# Fitting an antibody to a HAD family hydrolase

A protein surface that mixes oily side chains with charged and polar ones sets an antibody a double task. The antibody must cover the nonpolar groups while finding partners for the polar groups it cuts off from water. Here that surface belongs to a HAD family hydrolase from Pseudomonadota, and the binder is an antibody Fv.

Target sequence: MTIQAVIFDAFGTLMKIQDGSHPYRQLMKIGKAHGRRPRPDDASFLMKSAITLTQAAAHLGITASPEQLSTLETVLADEIAAAEAYPDGLKAVKLLQEQGIRIGVCSNLAFPYRQAVLRCYPTLDAYAFSCDLGVMKPEPAIYSWVCDQLGASPTASWMVGDSQRCDRDGPTAVGIRGFFVDRTCNNGDCPELVTFARKVLATAP

Starting Fv: VH: QVQLVQSGAEVKKPGASVKVSCKASGYTFTSYGIHWVRQAPGQGLEWMGYIWPKYGITKYNEKFKGKATMTSDTSASTAYMELSSLRSDDTAVYYCARATPRRNLAFDYWGQGTTVTVSS VL: DIVMTQSPSTLSASVGDRVTITCKASQSVIYGVAWYQQKPGKAPKLLISDRGTLASGVPSRFSGSGSGTEFTLTISSLQPDDFATYFCQQHDISLFTFGQGTKLEIK

Predicted starting complex, target first:
Amino acid sequence: MTIQAVIFDAFGTLMKIQDGSHPYRQLMKIGKAHGRRPRPDDASFLMKSAITLTQAAAHLGITASPEQLSTLETVLADEIAAAEAYPDGLKAVKLLQEQGIRIGVCSNLAFPYRQAVLRCYPTLDAYAFSCDLGVMKPEPAIYSWVCDQLGASPTASWMVGDSQRCDRDGPTAVGIRGFFVDRTCNNGDCPELVTFARKVLATAP
Amino acid sequence: QVQLVQSGAEVKKPGASVKVSCKASGYTFTSYGIHWVRQAPGQGLEWMGYIWPKYGITKYNEKFKGKATMTSDTSASTAYMELSSLRSDDTAVYYCARATPRRNLAFDYWGQGTTVTVSS
Amino acid sequence: DIVMTQSPSTLSASVGDRVTITCKASQSVIYGVAWYQQKPGKAPKLLISDRGTLASGVPSRFSGSGSGTEFTLTISSLQPDDFATYFCQQHDISLFTFGQGTKLEIK
Repeated sequence: MTIQAVIFDAFGTLMKIQDGSHPYRQLMKIGKAHGRRPRPDDASFLMKSAITLTQAAAHLGITASPEQLSTLETVLADEIAAAEAYPDGLKAVKLLQEQGIRIGVCSNLAFPYRQAVLRCYPTLDAYAFSCDLGVMKPEPAIYSWVCDQLGASPTASWMVGDSQRCDRDGPTAVGIRGFFVDRTCNNGDCPELVTFARKVLATAP
Repeated sequence: QVQLVQSGAEVKKPGASVKVSCKASGYTFTSYGIHWVRQAPGQGLEWMGYIWPKYGITKYNEKFKGKATMTSDTSASTAYMELSSLRSDDTAVYYCARATPRRNLAFDYWGQGTTVTVSS
Repeated sequence: DIVMTQSPSTLSASVGDRVTITCKASQSVIYGVAWYQQKPGKAPKLLISDRGTLASGVPSRFSGSGSGTEFTLTISSLQPDDFATYFCQQHDISLFTFGQGTKLEIK
């Protein structure tokens, strides 16, 4: 079997967001202070919608002053600017690209965070962002979509991420082989992404 | 040889609805997204949304959410866009367009456009 | 949403002229912008995609450049067929946003 494509999860796998002020959590707190009850689907709504934080506040019915919203937008912009690629992620992508393997990202994220991924990894072959597609992991459609953009069959594609549910098990629904990266080296299929990339390359004829 | 052929011009009264068709040929219909773009008289281009026929995924520009409904019939290689509760400011040319295959970044093939005129 | 602002709105030029149309994004874009040509009564036609790549069948006198927030379409030697309206389009943020257009007219 020849591996044609590799799909990475973004945050926690290819890159990290520095622990910060959690601007969407703060937005929800403002809503609660003004009587809005949090809903179970608030997070999935944010991850499936191509909207700013300010637009999300309006859509969710959160009463916030223009000053509060401006502050949260600044916190969000700072969090996005501080996001960094993992060095092993950059190296893994380079190793795979040098061998002609097509590279995709598949990520559940709120719309503003797209820019961090695109800044840190601007040369990938496909980007499956939940906020763009209106579907999210582990829904089968998102995995099939990214394979189609890569021009690869699911059975010739491997996926890696830091969620067993979304990145290891979910891809199997469409025939993608999934791997769980655990950077603590306790319970994952690989401890970091260069090890994963070498497994891909060792499997290629 | 890729071709998108749209249904003919429509004249409607305010409050009516209209359904524009876009028949694709020369490629695998289900492998590409179909986008809808409107152009009001003397105005620029405005993206309305898309449908991805293989997955049934739709995405709307928030401005048109609730106004436009995008569907497809994969057996007929045809995409549809329905506009409801028409007003005079819905008068425009409506285009369907196919996204480029890699990264879905640009619209490489366009339908000829369908003129919808809403007048009392 | 990202706003794409084109300049100028209207441009008068003669055959043989070098013309430049500018498109400014309200936020940085990574893939650049696509450029389209539209003649009266016709659908838009893709000229430039993905970081300045010419679409199939487009003459080499068309070129696209720029990065970050500022992008240009250049026609090196204007031909009679080039009098049209030109649109830029971004596809990184807010999915698909067009500039307001630049009408290129014969002087």

All structures and binding outcomes described here are computed, and none is measured. Residues are numbered sequentially along each chain, not by an antibody convention. Each candidate is compared with the parent sequence, meaning the best design up to that point.

## 1. Light-chain Ile93Tyr

Predicted affinity falls with light-chain Ile93Tyr. The substitution puts a larger, aromatic side chain in CDR-L3, but neither this candidate nor the starting Fv can be placed reliably on the target, so contacts cannot explain the result.

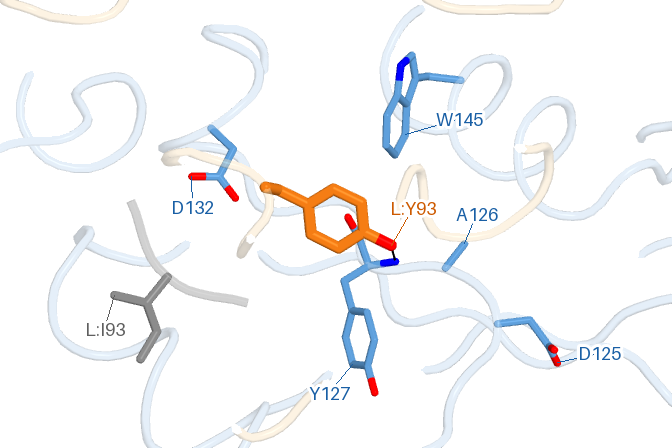
Light-chain Ile93Tyr near target Tyr127, Asp132 and Trp145, with the parent overlaid on the new pose, the old side chain gray, the new one orange and target residues blue. Here and below, any dashes link polar atoms that lie close in one sampled model; the discussion ignores those that don't recur across predictions.

## 2. Light-chain Asp92Trp

Light-chain Asp92Trp comes out behind in the prediction. CDR-L3 trades a small acid for a bulky ring system, and the binding geometry remains too uncertain to say whether charge or size matters.

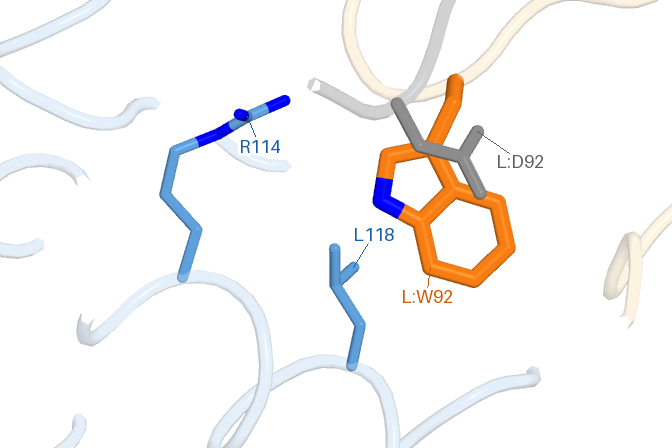
Light-chain Asp92Trp beside target Arg114 and Leu118.

## 3. Light-chain Asp92Pro and Leu95Asp

Together, light-chain Asp92Pro and Leu95Asp are predicted to destabilize the complex. They restrict the CDR-L3 backbone and move a negative charge along the loop. With no dependable pose, neither can be tied to the loss.

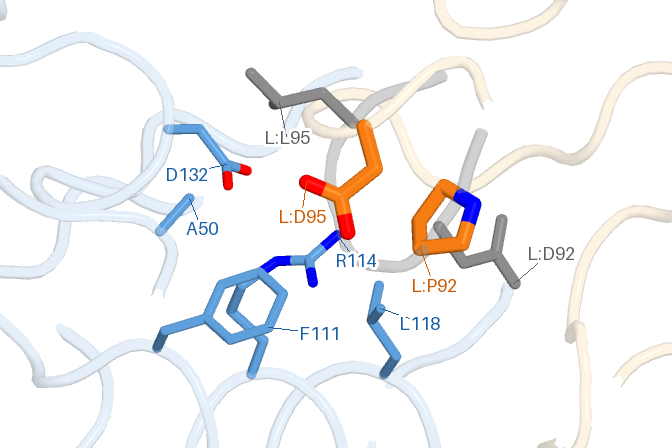
Light-chain Asp92Pro and Leu95Asp with target Phe111, Arg114, Leu118 and Asp132.

## 4. Light-chain Ile30Gly and Ile93Gly

With light-chain Ile30Gly and Ile93Gly, predicted affinity falls. Glycine strips nonpolar surface from CDR-L1 and CDR-L3 and allows more flexibility. Either effect could be costly, but the pose is again unresolved. The starting Fv remains the parent sequence.

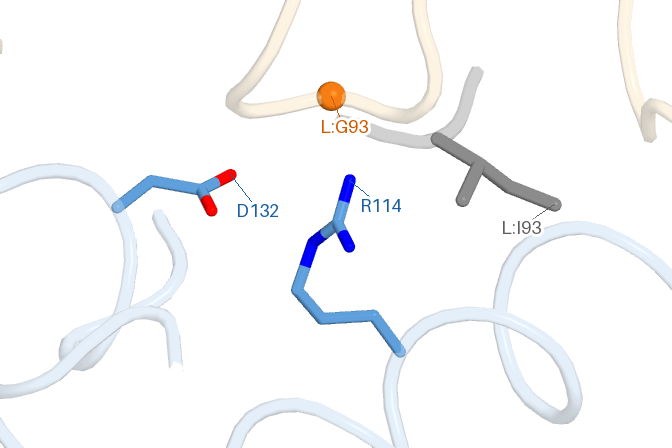
Light-chain Ile93Gly near target Arg114 and Asp132, with the parent overlaid on the new pose.

## 5. Heavy-chain Trp52Tyr

Heavy-chain Trp52Tyr makes predicted affinity rise sharply. The Fv now has a credible pose, in which this CDR-H2 tyrosine rests against target Trp145 and Asp148. It also hydrogen-bonds to target Asp148 and to the side chain and backbone of target Ser144.

A smaller ring tipped with a hydroxyl plausibly suits this partly aromatic, partly polar helix, although there are no trustworthy tryptophan contacts for comparison. This candidate becomes the parent sequence.

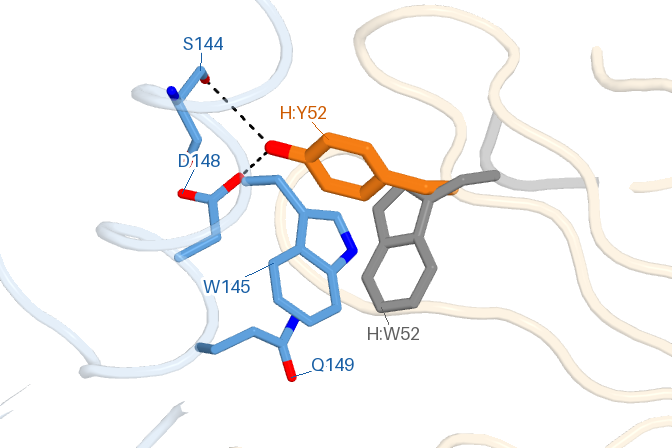
Heavy-chain Trp52Tyr with target Ser144, Trp145, Asp148 and Gln149.

## 6. Heavy-chain Tyr55Leu

The candidate carrying heavy-chain Tyr55Leu comes out behind in the prediction. In CDR-H2, leucine keeps the tyrosine's contacts with target Ala141 and Ser144 and adds target Trp145, while heavy-chain Lys59 gains a hydrogen bond to the backbone of target Cys131.

However, heavy-chain Ser31 loses touch with target Asp148, as does light-chain Tyr31 with target Tyr127. Those losses may outweigh the extra local packing. Leucine is not kept.

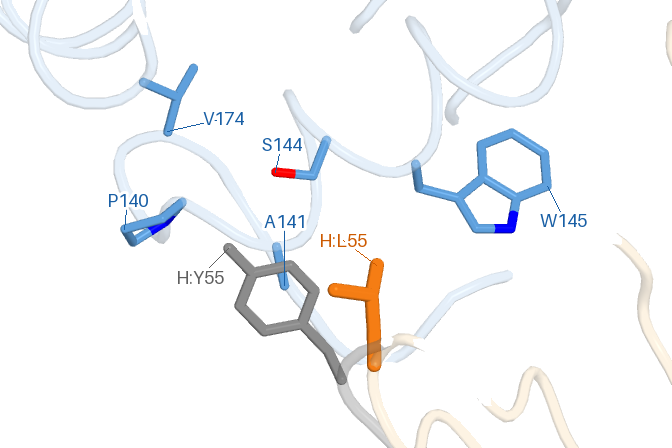
Heavy-chain Tyr55Leu beside target Ala141, Ser144 and Trp145.

## 7. Heavy-chain Tyr55Gln

Heavy-chain Tyr55Gln is predicted to stabilize the complex. Like leucine, glutamine lies against target Ala141, Ser144 and Trp145, but its amide also hydrogen-bonds to target Ser144 and Asp148. Heavy-chain Ile57 gains contact with target Trp145, while heavy-chain Ser31 and Tyr52 let go of target Asp148.

Since leucine offers similar packing without the benefit, the amide's hydrogen bonds are the likely advantage. Glutamine is carried forward.

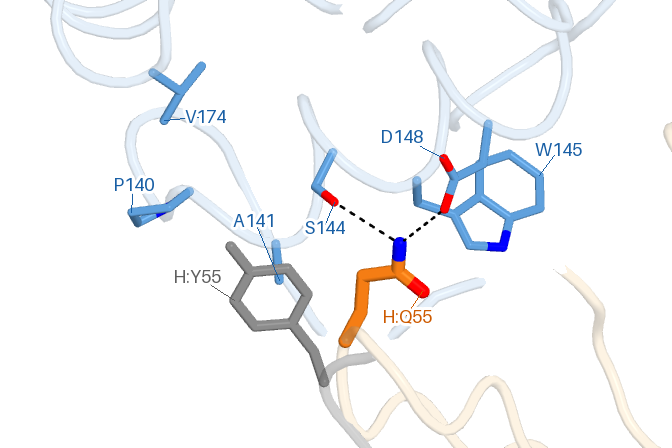
Heavy-chain Tyr55Gln with target Ala141, Ser144, Trp145 and Asp148.

## 8. Light-chain Ile93Val

Light-chain Ile93Val leaves predicted affinity essentially unchanged. Isoleucine touches target Arg114, Leu118, Tyr127, Phe129 and Asp132, whereas the shorter valine only hydrogen-bonds through its backbone to target Arg114. Light-chain Ser94 also loses its hydrogen bond to target Asp132.

In possible compensation, heavy-chain Tyr50 and Lys59 gain hydrogen bonds to the target backbone at Asp132 and Cys131, respectively. The parent sequence keeps isoleucine.

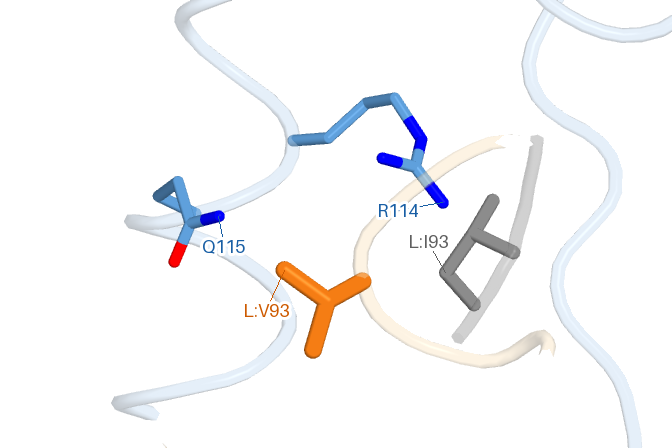
Light-chain Ile93Val near target Arg114 and Gln115, with the parent overlaid on the new pose.

## 9. Heavy-chain Gln55Tyr and Arg102Phe

Predicted affinity falls when heavy-chain Gln55Tyr accompanies heavy-chain Arg102Phe. In CDR-H3, phenylalanine retains the arginine's contacts with target Gln149 and extends across target Asp125, Ala126 and Tyr127. The restored tyrosine, however, lacks glutamine's hydrogen bonds and its contact with target Trp145, and heavy-chain Ile57 comes away from target Leu133 and Trp145.

Candidate 7 suggests that the reversion is costly, leaving phenylalanine's own effect unknown. The pair is set aside.

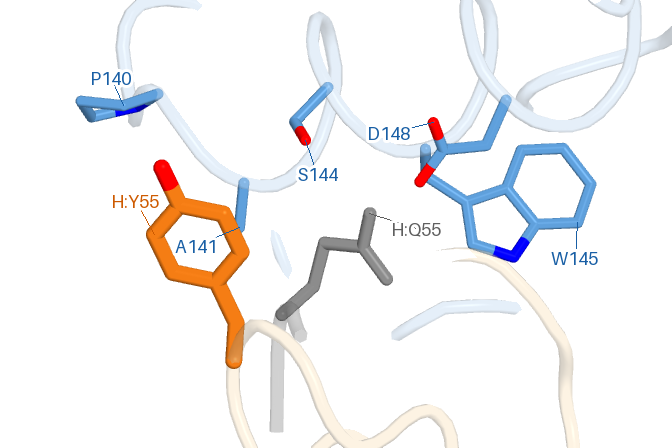
Heavy-chain Gln55Tyr with target Pro140, Ala141, Ser144 and Asp148.

## 10. Heavy-chain Pro101Lys

Heavy-chain Pro101Lys comes out ahead in the prediction. Proline in this CDR-H3 position touches only target Gln149. Lysine keeps that contact, lies along target Asp148 and hydrogen-bonds to its backbone.

A flexible, positively charged hydrogen-bond donor probably suits this acidic end of a helix better than proline, which cannot donate such a bond. Lysine joins the parent sequence.

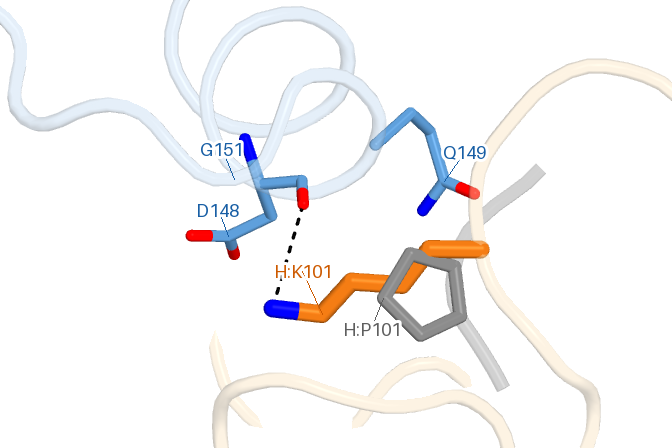
Heavy-chain Pro101Lys beside target Asp148, Gln149 and Gly151.

## 11. Light-chain Thr53Lys

With light-chain Thr53Lys, the prediction stays about level. Neither side chain makes a persistent target contact from this CDR-L2 position, which probably explains why the added charge matters so little. Threonine stays.

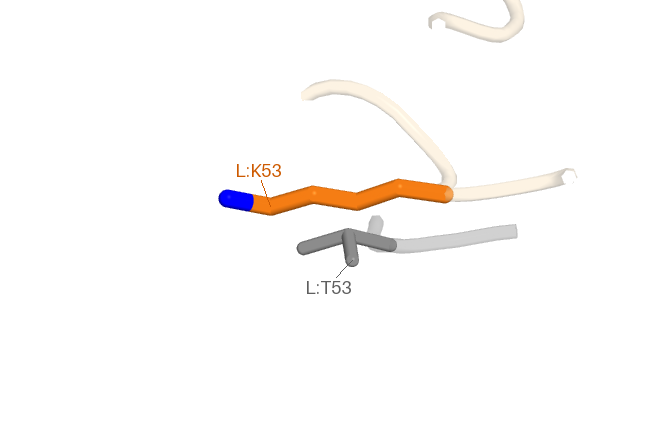
Light-chain Thr53Lys, with no target residue near enough to be drawn.

## 12. Heavy-chain Arg102Phe and light-chain Ile93Pro

Combining heavy-chain Arg102Phe with light-chain Ile93Pro is predicted to stabilize the complex. In the current parent sequence, the heavy-chain arginine forms a salt bridge with target Asp125 but sits close to another positive charge, the target's own Arg102. Phenylalanine gives up the salt bridge, removes the likely repulsion and settles against target Arg102 and Leu150. The backbone hydrogen bond to target Gln149 survives.

Light-chain Ile93 by now only grazes target Arg114. Its replacement, proline, rests on target Asp132, whose backbone gains a hydrogen bond from heavy-chain Tyr50. Charge relief and a stiffer CDR-L3 could each help, but their contributions cannot be separated. Both substitutions are carried forward.

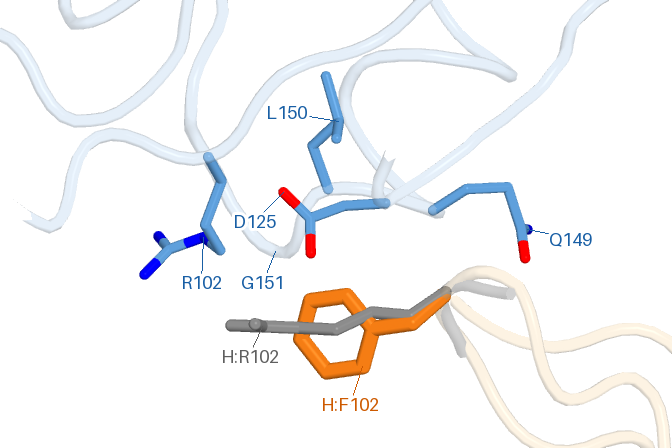
Heavy-chain Arg102Phe with target Arg102, Asp125, Gln149 and Leu150.

## 13. Heavy-chain Arg103Lys

Predicted affinity holds roughly steady with heavy-chain Arg103Lys. Both CDR-H3 residues lean on target Tyr127 and pair backbone to backbone with target Asp125. Lysine adds a hydrogen bond to the backbone of target Pro122, amid gains and losses elsewhere. Either long, basic side chain seems to serve, and arginine is retained.

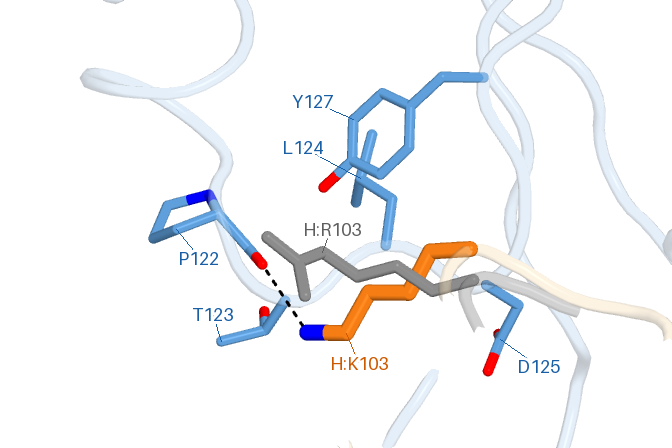
Heavy-chain Arg103Lys near target Pro122, Asp125 and Tyr127.

## 14. Heavy-chain Gln55Tyr and light-chain Ser94Thr

Heavy-chain Gln55Tyr with light-chain Ser94Thr comes out far behind in the prediction. Tyrosine again forfeits glutamine's hydrogen bonds to target Ser144 and Asp148, although heavy-chain Lys54 and Tyr52 pick up those partners. In CDR-L3, threonine merely touches target Asp132, where serine makes a hydrogen bond. Heavy-chain Tyr50 and Arg103 also lose their bonds to the target backbone.

Disrupting polar contacts across several loops may explain the size of the drop, though each substitution's share is unknown. Neither is kept.

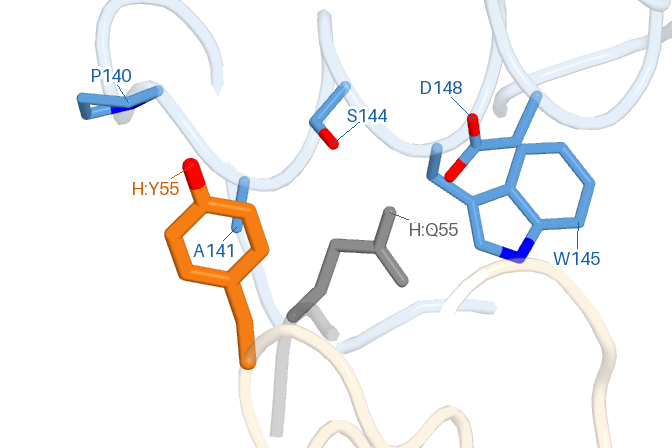
Heavy-chain Gln55Tyr beside target Ala141, Ser144, Trp145 and Asp148.

## 15. Heavy-chain Tyr52Leu and light-chain Tyr31Leu

Heavy-chain Tyr52Leu and light-chain Tyr31Leu are together predicted to destabilize the complex severely. The leucines preserve the tyrosines' respective contacts with target Trp145 and Leu118, and the CDR-L1 leucine even adds target Tyr127, so the direct contacts do not explain the result.

The losses lie elsewhere in CDR-H2: heavy-chain Gln55 and Ile57 shed some packing, and heavy-chain Lys59 loses its bond to the backbone of target Asp132. One or both rings may help position the loops. The parent sequence keeps its tyrosines.

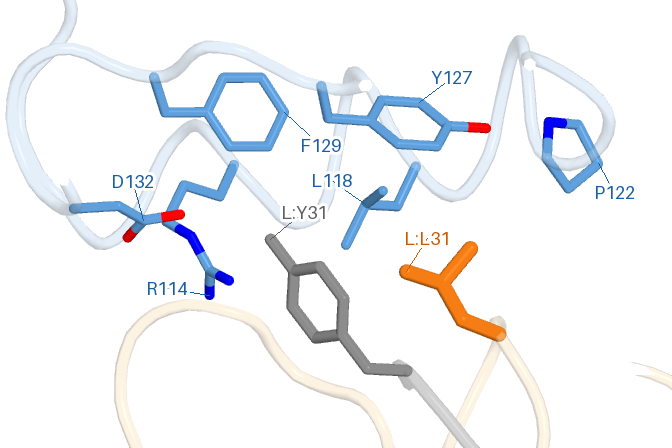
Light-chain Tyr31Leu with target Leu118, Tyr127 and Phe129.

## 16. Heavy-chain Ser31Lys and Gln55Glu

With heavy-chain Ser31Lys and Gln55Glu, predicted affinity falls steeply. In CDR-H1, serine only brushes target Asp148, and lysine finds no lasting partner. Glutamate preserves glutamine's packing and its hydrogen bond to target Ser144, but places a negative charge beside target Asp148, where the amide makes a hydrogen bond.

Repulsion between the acids is a plausible cause, although the lysine may also contribute. The parent sequence is unchanged.

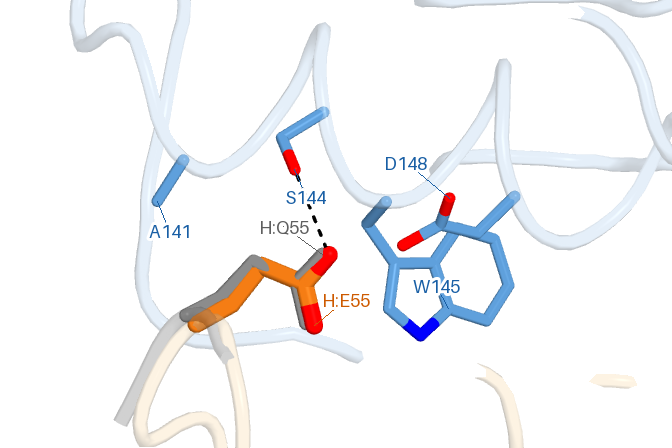
Heavy-chain Gln55Glu with target Ala141, Ser144, Trp145 and Asp148.

## The resulting Fv

The best design overall is candidate 12, which carries heavy-chain Trp52Tyr, Tyr55Gln, Pro101Lys and Arg102Phe together with light-chain Ile93Pro. It comes out far ahead of the starting Fv in the prediction, and its interface is modelled with confidence.

Final Fv: VH: QVQLVQSGAEVKKPGASVKVSCKASGYTFTSYGIHWVRQAPGQGLEWMGYIYPKQGITKYNEKFKGKATMTSDTSASTAYMELSSLRSDDTAVYYCARATKFRNLAFDYWGQGTTVTVSS VL: DIVMTQSPSTLSASVGDRVTITCKASQSVIYGVAWYQQKPGKAPKLLISDRGTLASGVPSRFSGSGSGTEFTLTISSLQPDDFATYFCQQHDPSLFTFGQGTKLEIK

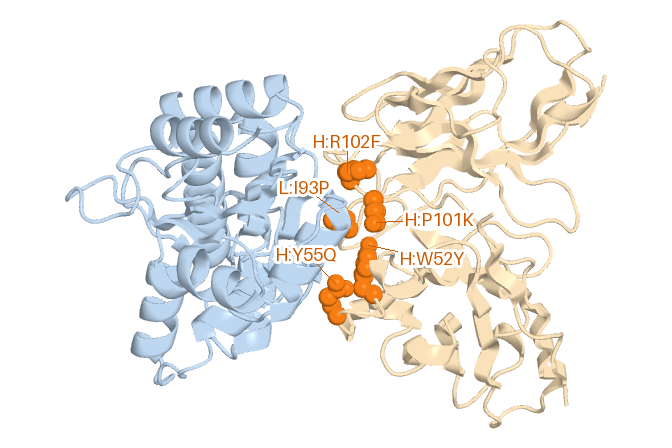
The whole final complex, with the target pale blue, the binder pale orange and the side chains that differ from the start as orange spheres.

## What this target wants from a binder

The predictions favor a CDR-H2 that combines packing with hydrogen bonding along the target helix from Ala141 to Asp148. That means tyrosine at heavy-chain 52 against target Trp145, and a neutral amide at heavy-chain 55 for target Ser144 and Asp148. Around them, heavy-chain Ile57 covers a nonpolar patch, heavy-chain Lys54 forms a salt bridge with target Asp148, and heavy-chain Tyr50 and Lys59 hold the backbone of target Asp132.

In CDR-H3, they favor lysine at heavy-chain 101 near target Asp148 and accept either arginine or lysine at heavy-chain 103, with the loop's backbone bonded to target Gln149 and Asp125. Phenylalanine at heavy-chain 102 is supported only in combination with proline at light-chain 93. Light-chain Ile30 and Tyr31 supply nonpolar cover for target Leu118, while light-chain Asp92 and Ser94 give polar partners to target Arg114 and Asp132, respectively.

The predictions argue against tryptophan at heavy-chain 52, tyrosine or leucine at heavy-chain 55 and, at least in the starting Fv, large aromatics at light-chain 92 and 93. Less certainly, because the evidence comes from paired substitutions, they disfavor an acid facing target Asp148, leucines at heavy-chain 52 and light-chain 31, glycines at light-chain 30 and 93, and threonine at light-chain 94.